Mutating a nanobody against a DUF3244 domain-containing protein

The target is a DUF3244 domain-containing protein from Bacteroidota, possibly a single domain of it, and the binder is a 121-residue nanobody. All structures and outcomes here are computed predictions, not measurements.

Target sequence: MKKLALVLGLFFGSFAFAQTVNDIPIKDIDVDYVQVIGTSRGLSTKMNIRLDFGQETKSISFKNGLKIKDEKGTTIKFNSMIDALNFMSANGYEFQFAYTSKENDDDAIYYILKRKK

Starting nanobody: QVQLVETGGGLVQPGGSLRLSCAASGFIFSLRFMGWARQVPGKGLEWVSYIRSSGNTYYQDSVKGRFTISRDNAKSTVYLQMNSLKPEDTAVYYCATKQYDSSSGSFYFSWGQGTQVTVSS

The two are predicted to dock like this:
Amino acid sequence: MKKLALVLGLFFGSFAFAQTVNDIPIKDIDVDYVQVIGTSRGLSTKMNIRLDFGQETKSISFKNGLKIKDEKGTTIKFNSMIDALNFMSANGYEFQFAYTSKENDDDAIYYILKRKK
Amino acid sequence: QVQLVETGGGLVQPGGSLRLSCAASGFIFSLRFMGWARQVPGKGLEWVSYIRSSGNTYYQDSVKGRFTISRDNAKSTVYLQMNSLKPEDTAVYYCATKQYDSSSGSFYFSWGQGTQVTVSS
């Protein structure tokens, strides 16, 4: 009885500390391709980095980009495309290729990632 | 290799005009931020103007209304038209663009060698 309740409580409690994207556990995002988008505005070289899950809009809207939170609920800010790549690699994605472009008036770099297997 | 080559500097009297050009190669020019900075004697490096890929522009307050930045994507060239020049505009002018460094995962500025502008009586 108590062991079963403890296991269920730990299971649900552990999900409260898991890494999430817009309050959705990353494992529940069922897409094969993700795009990491890094932009740099004006005179700044600081990267604004977001994830784009593409045409999988039937479950999630990405109009304002994704918020990634640590186990305390604090938004994780990636300092570089490499930080974002390492995060996605730990979550079952692998780098495919990169390209540069613009996003509105900002300089942009894009990484295309594919789900392993 | 990214290359930026500035031309058009020279000696000009106060109130005069010069047009700087920066020929760019080694990257997709139409996708990129382009800018002008200057090294003023005794003041260090400062931004003067930039133009975004969309054509939107920025000017520091001291040059606004006197300087005009423009770009010709077909020629991969950015220009700085400098009118009503003042002695305090005397500087080496550098062309700049942002480049991506894959090892750091971040943008950085790439610079030309500069062209001297001297405004003197």
């Amino acid at each position: 009885m108590k062991k079963l309740a403890l296991v269920l409580g730990l299971f649900f409690g552990s999900f409260a500390f898991a890494q999430t994207v817009n309050d959705i556990p990353i494992k529940d995002i069922d897409v094969d391709y993700v795009q990491v988008i890094g932009t740099s505005r004006g005179l700044s070289t600081k990267m604004n980095i977001r994830l784009d899950f593409g045409q999988e809009t039937k479950s999630i809207s990405f109009k304002n980009g994704l918020k990634i939170k640590d186990e305390k609920g604090t938004t994780i800010k990636f300092n570089s495309m490499i930080d974002a790549l390492n995060f996605m690699s730990a979550n079952g994605y692998e780098f495919q290729f990169a390209y540069t472009s613009k996003e509105n008036d900002d300089d942009a770099i894009y990484y295309i990632l594919k789900r392993k297997k | 290799q990214v290359q930026l080559v500035e031309t058009g500097g020279g000696l000009v009297q106060p109130g005069g005009s010069l047009r700087l050009s920066c020929a760019a190669s080694g990257f997709i020019f139409s996708l990129r931020f382009m800018g002008w900075a200057r090294q003023v004697p005794g003041k260090g490096l400062e931004w003067v103007s930039y133009i975004r890929s969309s054509g939107n522009t920025y000017y520091q307050d001291s040059v606004k209304g006197r300087f005009t930045i423009s770009r010709d994507n077909a020629k991969s060239t950015v220009y700085l038209q400098m009118n009503s020049l003042k002695p305090e505009d005397t500087a080496v002018y550098y062309c700049a663009t942002k480049q991506y460094d894959s090892s750091s995962g971040s943008f950085y500025f790439s610079w030309g060698q500069g062209t001297q502008v001297t405004v003197s009586s």

Numbering runs sequentially along each chain, not by an antibody scheme. The site on the target takes in Ser40 and the loop from Arg41 to Thr45, Met47, the stretch from Asn79 to Ile82, and a mostly strand region from Lys102 to Tyr111 that includes three consecutive aspartates.

In the starting nanobody, Phe33, Trp47, Tyr50 and Phe109 gather around target Leu43, while CDR2 hydrogen-bonds to target Asp105. CDR3 reaches across the site with Lys98, Tyr100, Gly105 and Phe107. Each step mutates the running best, the top design so far, and is compared with it.

Predicted affinity after F33W/Y100Q stands far below that of the running best. Binder Phe33 originally rests on target Gly42 and Leu43, and binder Tyr100 lies against target Met81, Ile109 and Tyr111. The variant cannot be placed reliably, so crowding by tryptophan and loss of the tyrosine ring both remain possible causes.

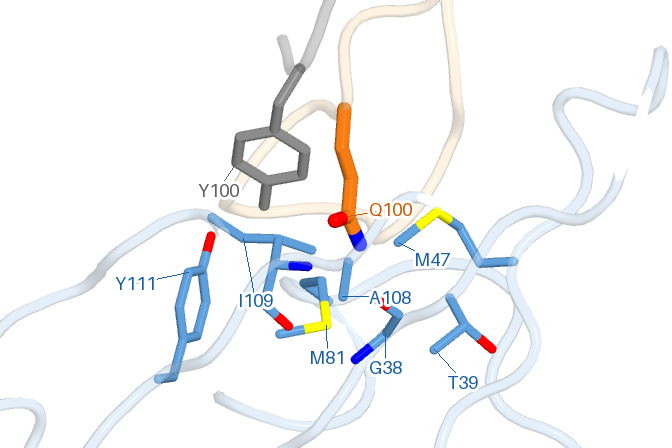
Y100Q laid onto the earlier pose near target Met81, Ile109 and Tyr111, with the old side chain gray, the new one orange and the target blue. In every panel, a dashed line is a polar contact in that particular model; the text goes by what most predictions agree on, which may be fewer bonds.

For the F33Y/F107V variant, binding probably deteriorates sharply. Binder Phe107 spans target Ser40, Met47 and Asp107 through Ile109, a broad surface for valine to cover. With no trustworthy pose, its effect cannot be separated from that of the hydroxyl added at binder position 33.

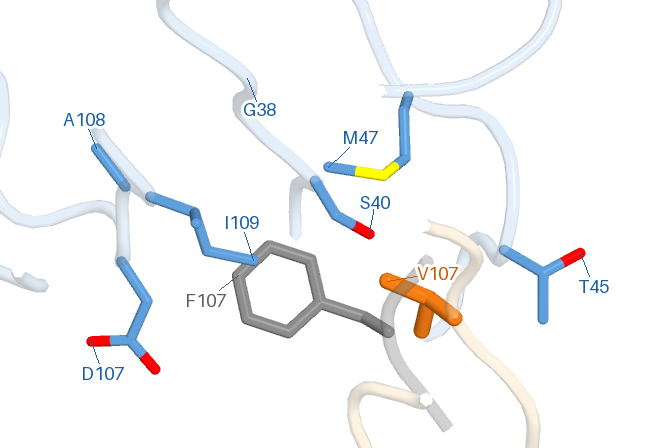
F107V near target Ser40, Met47 and Ile109.

R32H/F33I is predicted to bind better and becomes the running best. Binder Ile33 keeps the packing on target Gly42 and Leu43 but drops the backbone hydrogen bond to target Asp107, and His32 makes no lasting contact where arginine made little. Binder Leu31 and Ser104 gain backbone hydrogen bonds to target Lys102 and Ser80, although binder Arg52 loses its salt bridge to target Asp105. The interface may settle more comfortably, but neither mutation can be credited alone.

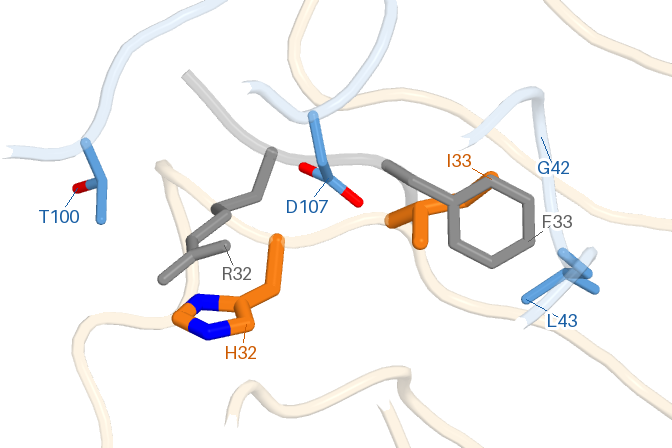
R32H/F33I near target Gly42, Leu43, Thr100 and Asp107.

The modelled outcome of Y50H/K98R is a large loss of binding, with no dependable pose. Binder Tyr50 normally covers target Gly42 and Leu43, which a smaller, more polar histidine may do poorly. Binder Lys98 hydrogen-bonds to target Ser40 and the backbone of Gly42 and Ser44, and forms a salt bridge with target Asp107, so either change could matter.

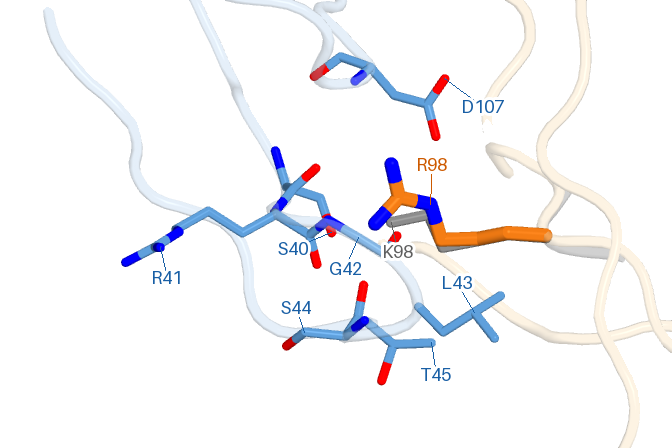
K98R laid onto the earlier pose, near target Ser40 to Thr45 and Asp107.

Computed affinity after S106E is about level with that of the running best. The binder's serine only grazes target Met47 and Ser80. Glutamate leans on Ser80 but finds no charged partner, and the mutation is not kept.

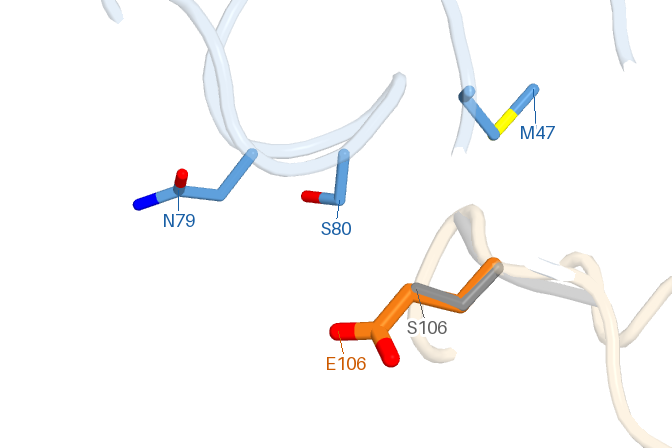
S106E near target Met47, Asn79 and Ser80.

With N56L/S103F, binding probably weakens. Binder positions 56 and 103 make only glancing contact with target Asp105 and Ile82, respectively, before and after. The contacts do not explain the loss, though neither new hydrophobic side chain finds much to bury against.

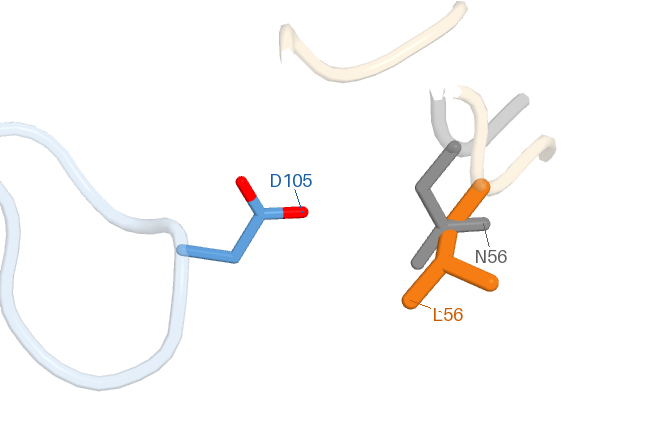
N56L near target Asp105.

F107Y is predicted to bind worse than the running best. The ring stays on target Ser40, Thr45 and Met47 but leaves target Asp107 and Ile109, and binder Lys98 loses its salt bridge. A single added hydroxyl seems enough to disturb this neighborhood.

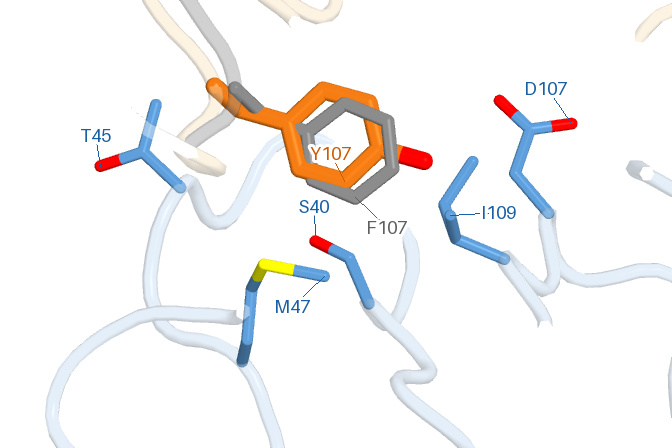
F107Y near target Ser40, Thr45, Met47, Asp107 and Ile109.

The expected outcome of G105S is a large loss of binding, and no reliable pose emerges. Binder Gly105 makes a backbone-to-backbone hydrogen bond with target Met81. Such a close approach may leave no room for a side chain, or require backbone angles that only glycine adopts easily.

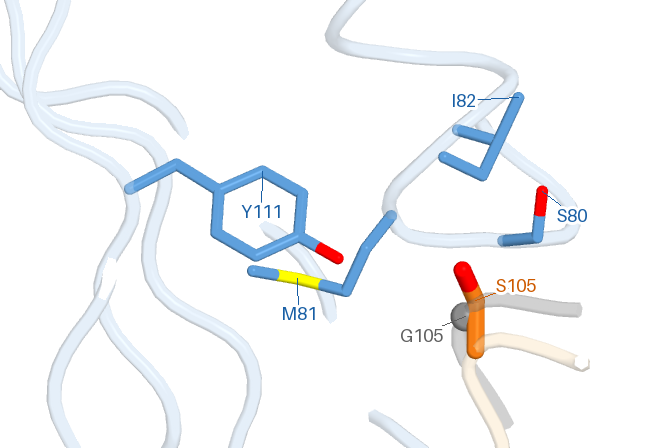
G105S near target Ser80, Met81, Ile82 and Tyr111.

Predicted affinity after R52K/F107V falls far below that of the running best. Binder Lys52 preserves arginine's salt bridge, which by now goes to target Asp106, but not its hydrogen bond to the target Asp105 backbone. Binder Val107 retains only target Thr45 and Met47, and the binder's Lys98 salt bridge disappears. Valine looks too small here, although the lysine may share the blame.

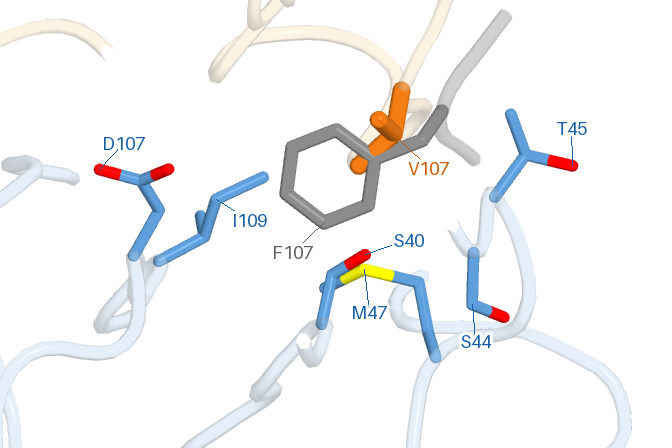
F107V near target Ser40, Thr45, Met47, Asp107 and Ile109.

For K98R alone, binding probably persists about unchanged, and lysine stays. Arginine reproduces the hydrogen bonds to target Ser40, Gly42 and Ser44 and the salt bridge to target Asp107. Either long cation appears to serve, which points to Y50H, or the combination, as the trouble in Y50H/K98R.

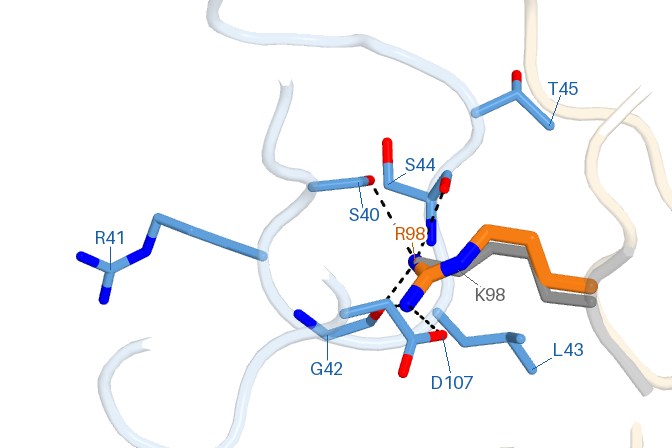
K98R near target Ser40 to Thr45 and Asp107.

Y50F/Y100R is modelled as far worse and yields no credible pose. One mutation strips the hydroxyl from the ring over target Gly42 and Leu43. The other puts a charge where binder Tyr100 meets target Met81 and Ile109 and hydrogen-bonds to target Tyr111. Charge probably suits that greasy patch poorly, but the two effects are not separated.

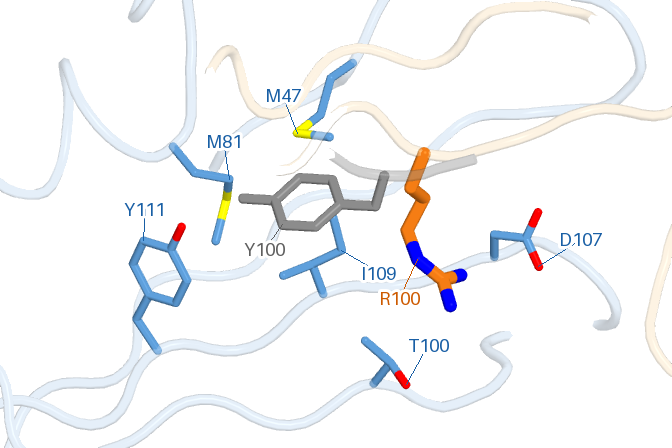
Y100R near target Met81, Ile109 and Tyr111.

The predicted outcome of F109I is a large gain in binding, and it becomes the running best. Binder Ile109 touches target Leu43 and Thr45 just as phenylalanine does, while binder Lys98 now also packs against target Asp107. The contacts change little for so large an effect. A compact, branched side chain may simply fit the target's loop better.

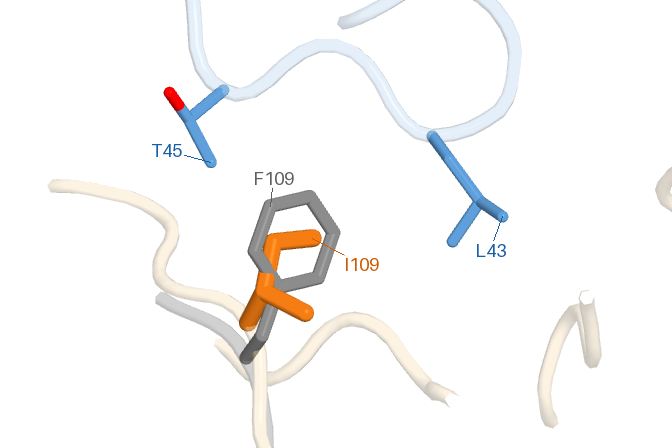
F109I near target Leu43 and Thr45.

Computed affinity after S53F/G105P stands far below that of the running best. Binder Phe53 gains packing on target Lys102 and Asp105 through Asp107, where serine has almost none. Binder Pro105, lacking an amide hydrogen, gives up the bond to target Met81 and moves to target Ala98 and Tyr111. Binder Tyr100 also loses Met81 and its hydrogen bond to Tyr111. Given the G105S result, proline is the likelier culprit.

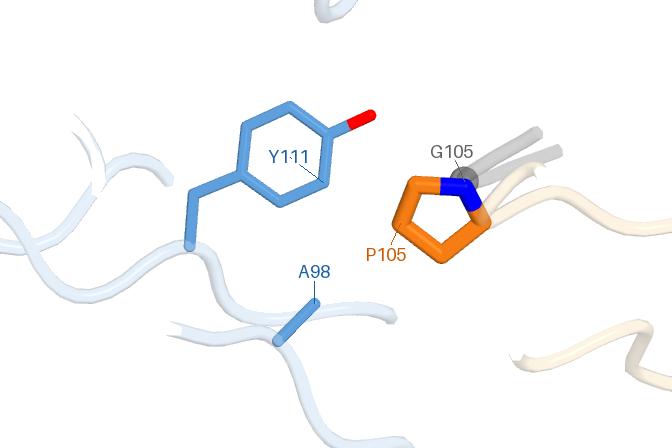
G105P near target Ala98 and Tyr111, with the old binder laid onto the new pose.

For Y100T/S106A, binding probably deteriorates. Binder Thr100 touches target Asp107 instead of Met81, Ile109 and Tyr111, while Ala106 stays peripheral. Binder Ser104 and Gly105 lose their bonds to target Ser80 and Met81, and new backbone bonds form to Tyr111. This suggests that the tyrosine helps position CDR3, although it is not changed alone.

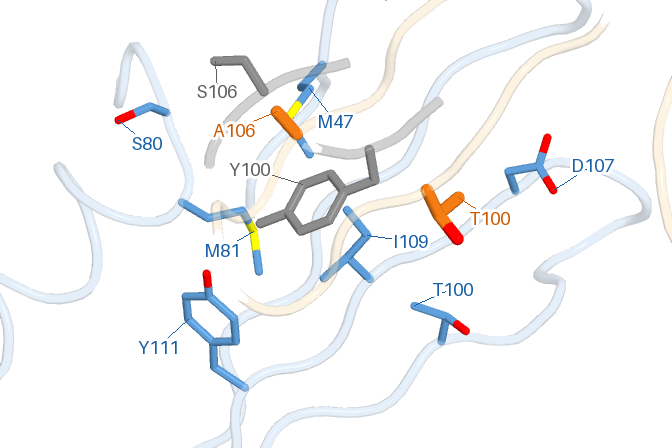
Y100T/S106A near target Ser80, Met81, Asp107, Ile109 and Tyr111.

S102A/S104T is predicted to be roughly equivalent to the running best and is not kept. Binder position 102 still only brushes target Ile82 and Tyr111. Binder Thr104 retains the hydrogen bond to target Ser80, which uses the binder's backbone and so does not require serine.

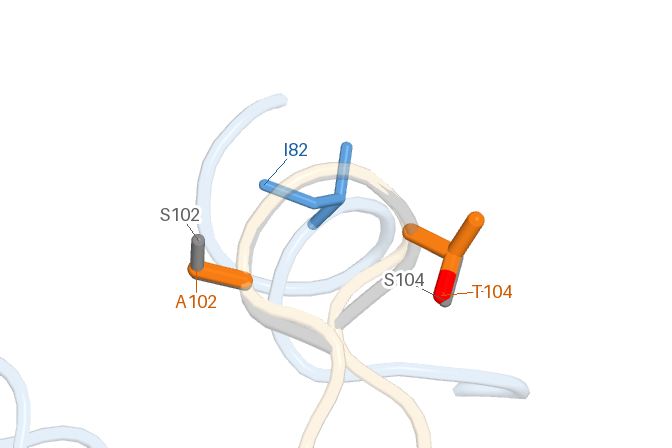
S102A/S104T near target Ile82.

The modelled outcome of S104W is a loss of binding. The backbone bond to target Ser80 survives, and the indole gains no packing. The contacts offer no explanation, but since threonine is tolerated, bulk may be the problem.

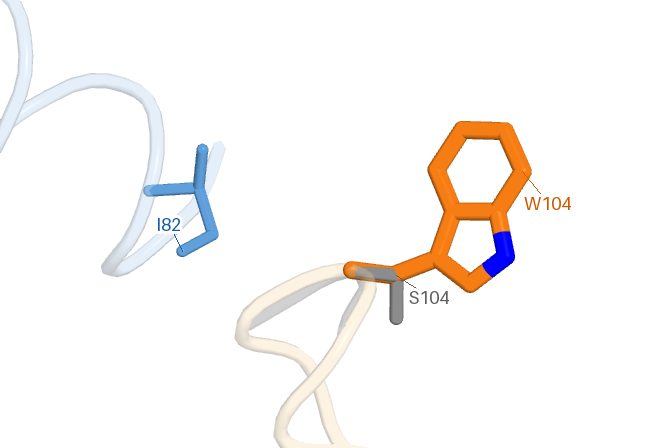
S104W near target Ile82.

Predicted affinity after S103L/F107Y stands below that of the running best. Binder Leu103, like serine, hardly reaches target Ile82. This time binder Tyr107 keeps all of phenylalanine's packing partners, yet binder Lys98 again loses its salt bridge to target Asp107. That recurring loss suggests the hydroxyl interferes with the charge pair.

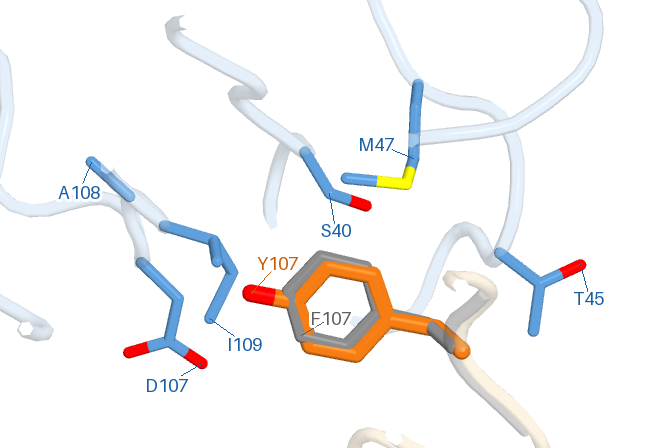
F107Y near target Ser40, Met47, Asp107 and Ile109.

With I33M, binding probably weakens. Methionine still lies on target Gly42 and Leu43, but binder Tyr50 and Lys98 both lose contact with Leu43, and Lys98 loses a hydrogen bond to the target Ser40 backbone. A new bond from binder Asn56 to target Asp105 does not make up for this. The longer side chain may displace its neighbors.

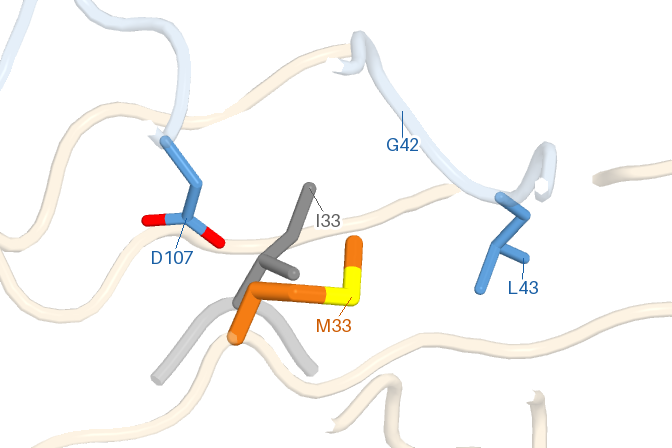
I33M near target Gly42, Leu43 and Asp107.

The overall best design carries R32H/F33I/F109I. It is predicted to bind far better than the starting nanobody, with a confidently modelled interface.

Final nanobody: QVQLVETGGGLVQPGGSLRLSCAASGFIFSLHIMGWARQVPGKGLEWVSYIRSSGNTYYQDSVKGRFTISRDNAKSTVYLQMNSLKPEDTAVYYCATKQYDSSSGSFYISWGQGTQVTVSS

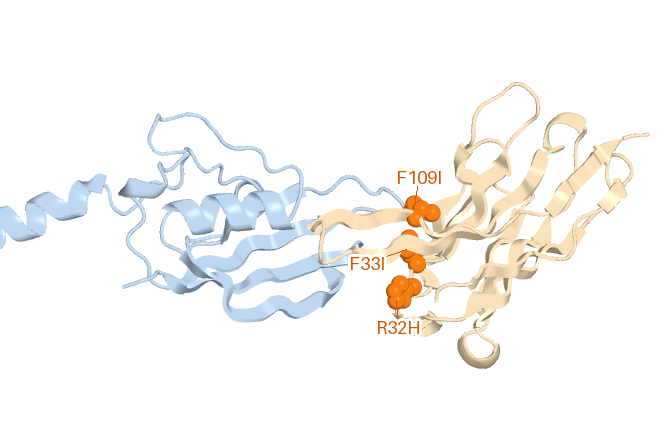
The final complex, with the target pale blue, the binder pale orange and the side chains that differ from the start as orange spheres.

For this target, the predictions favor a snug hydrophobic collar around target Leu43, made of compact isoleucines at binder positions 33 and 109 alongside Trp47 and Tyr50. They favor lysine or arginine at binder position 98 to hydrogen-bond the target's loop and pair with target Asp107, with binder Phe107 packed nearby. Binder Tyr100 covers target Met81 and Ile109, and binder Gly105 allows backbone pairing with Met81. Binder Arg52 and Ser54 provide polar partners for the target's Asp105 and Asp106. The evidence for the two tyrosines and Arg52 comes only from paired mutations, and Trp47 and Ser54 are untested.

The predictions argue against replacing binder Gly105, shrinking Phe107 or giving it a hydroxyl, and lengthening Ile33. Modest changes at binder positions 102, 104 and 106 look harmless, whereas bulky hydrophobic residues at 103 or 104 appear only in designs expected to bind worse. Fit around the central contacts seems to count for more than added surface at the rim.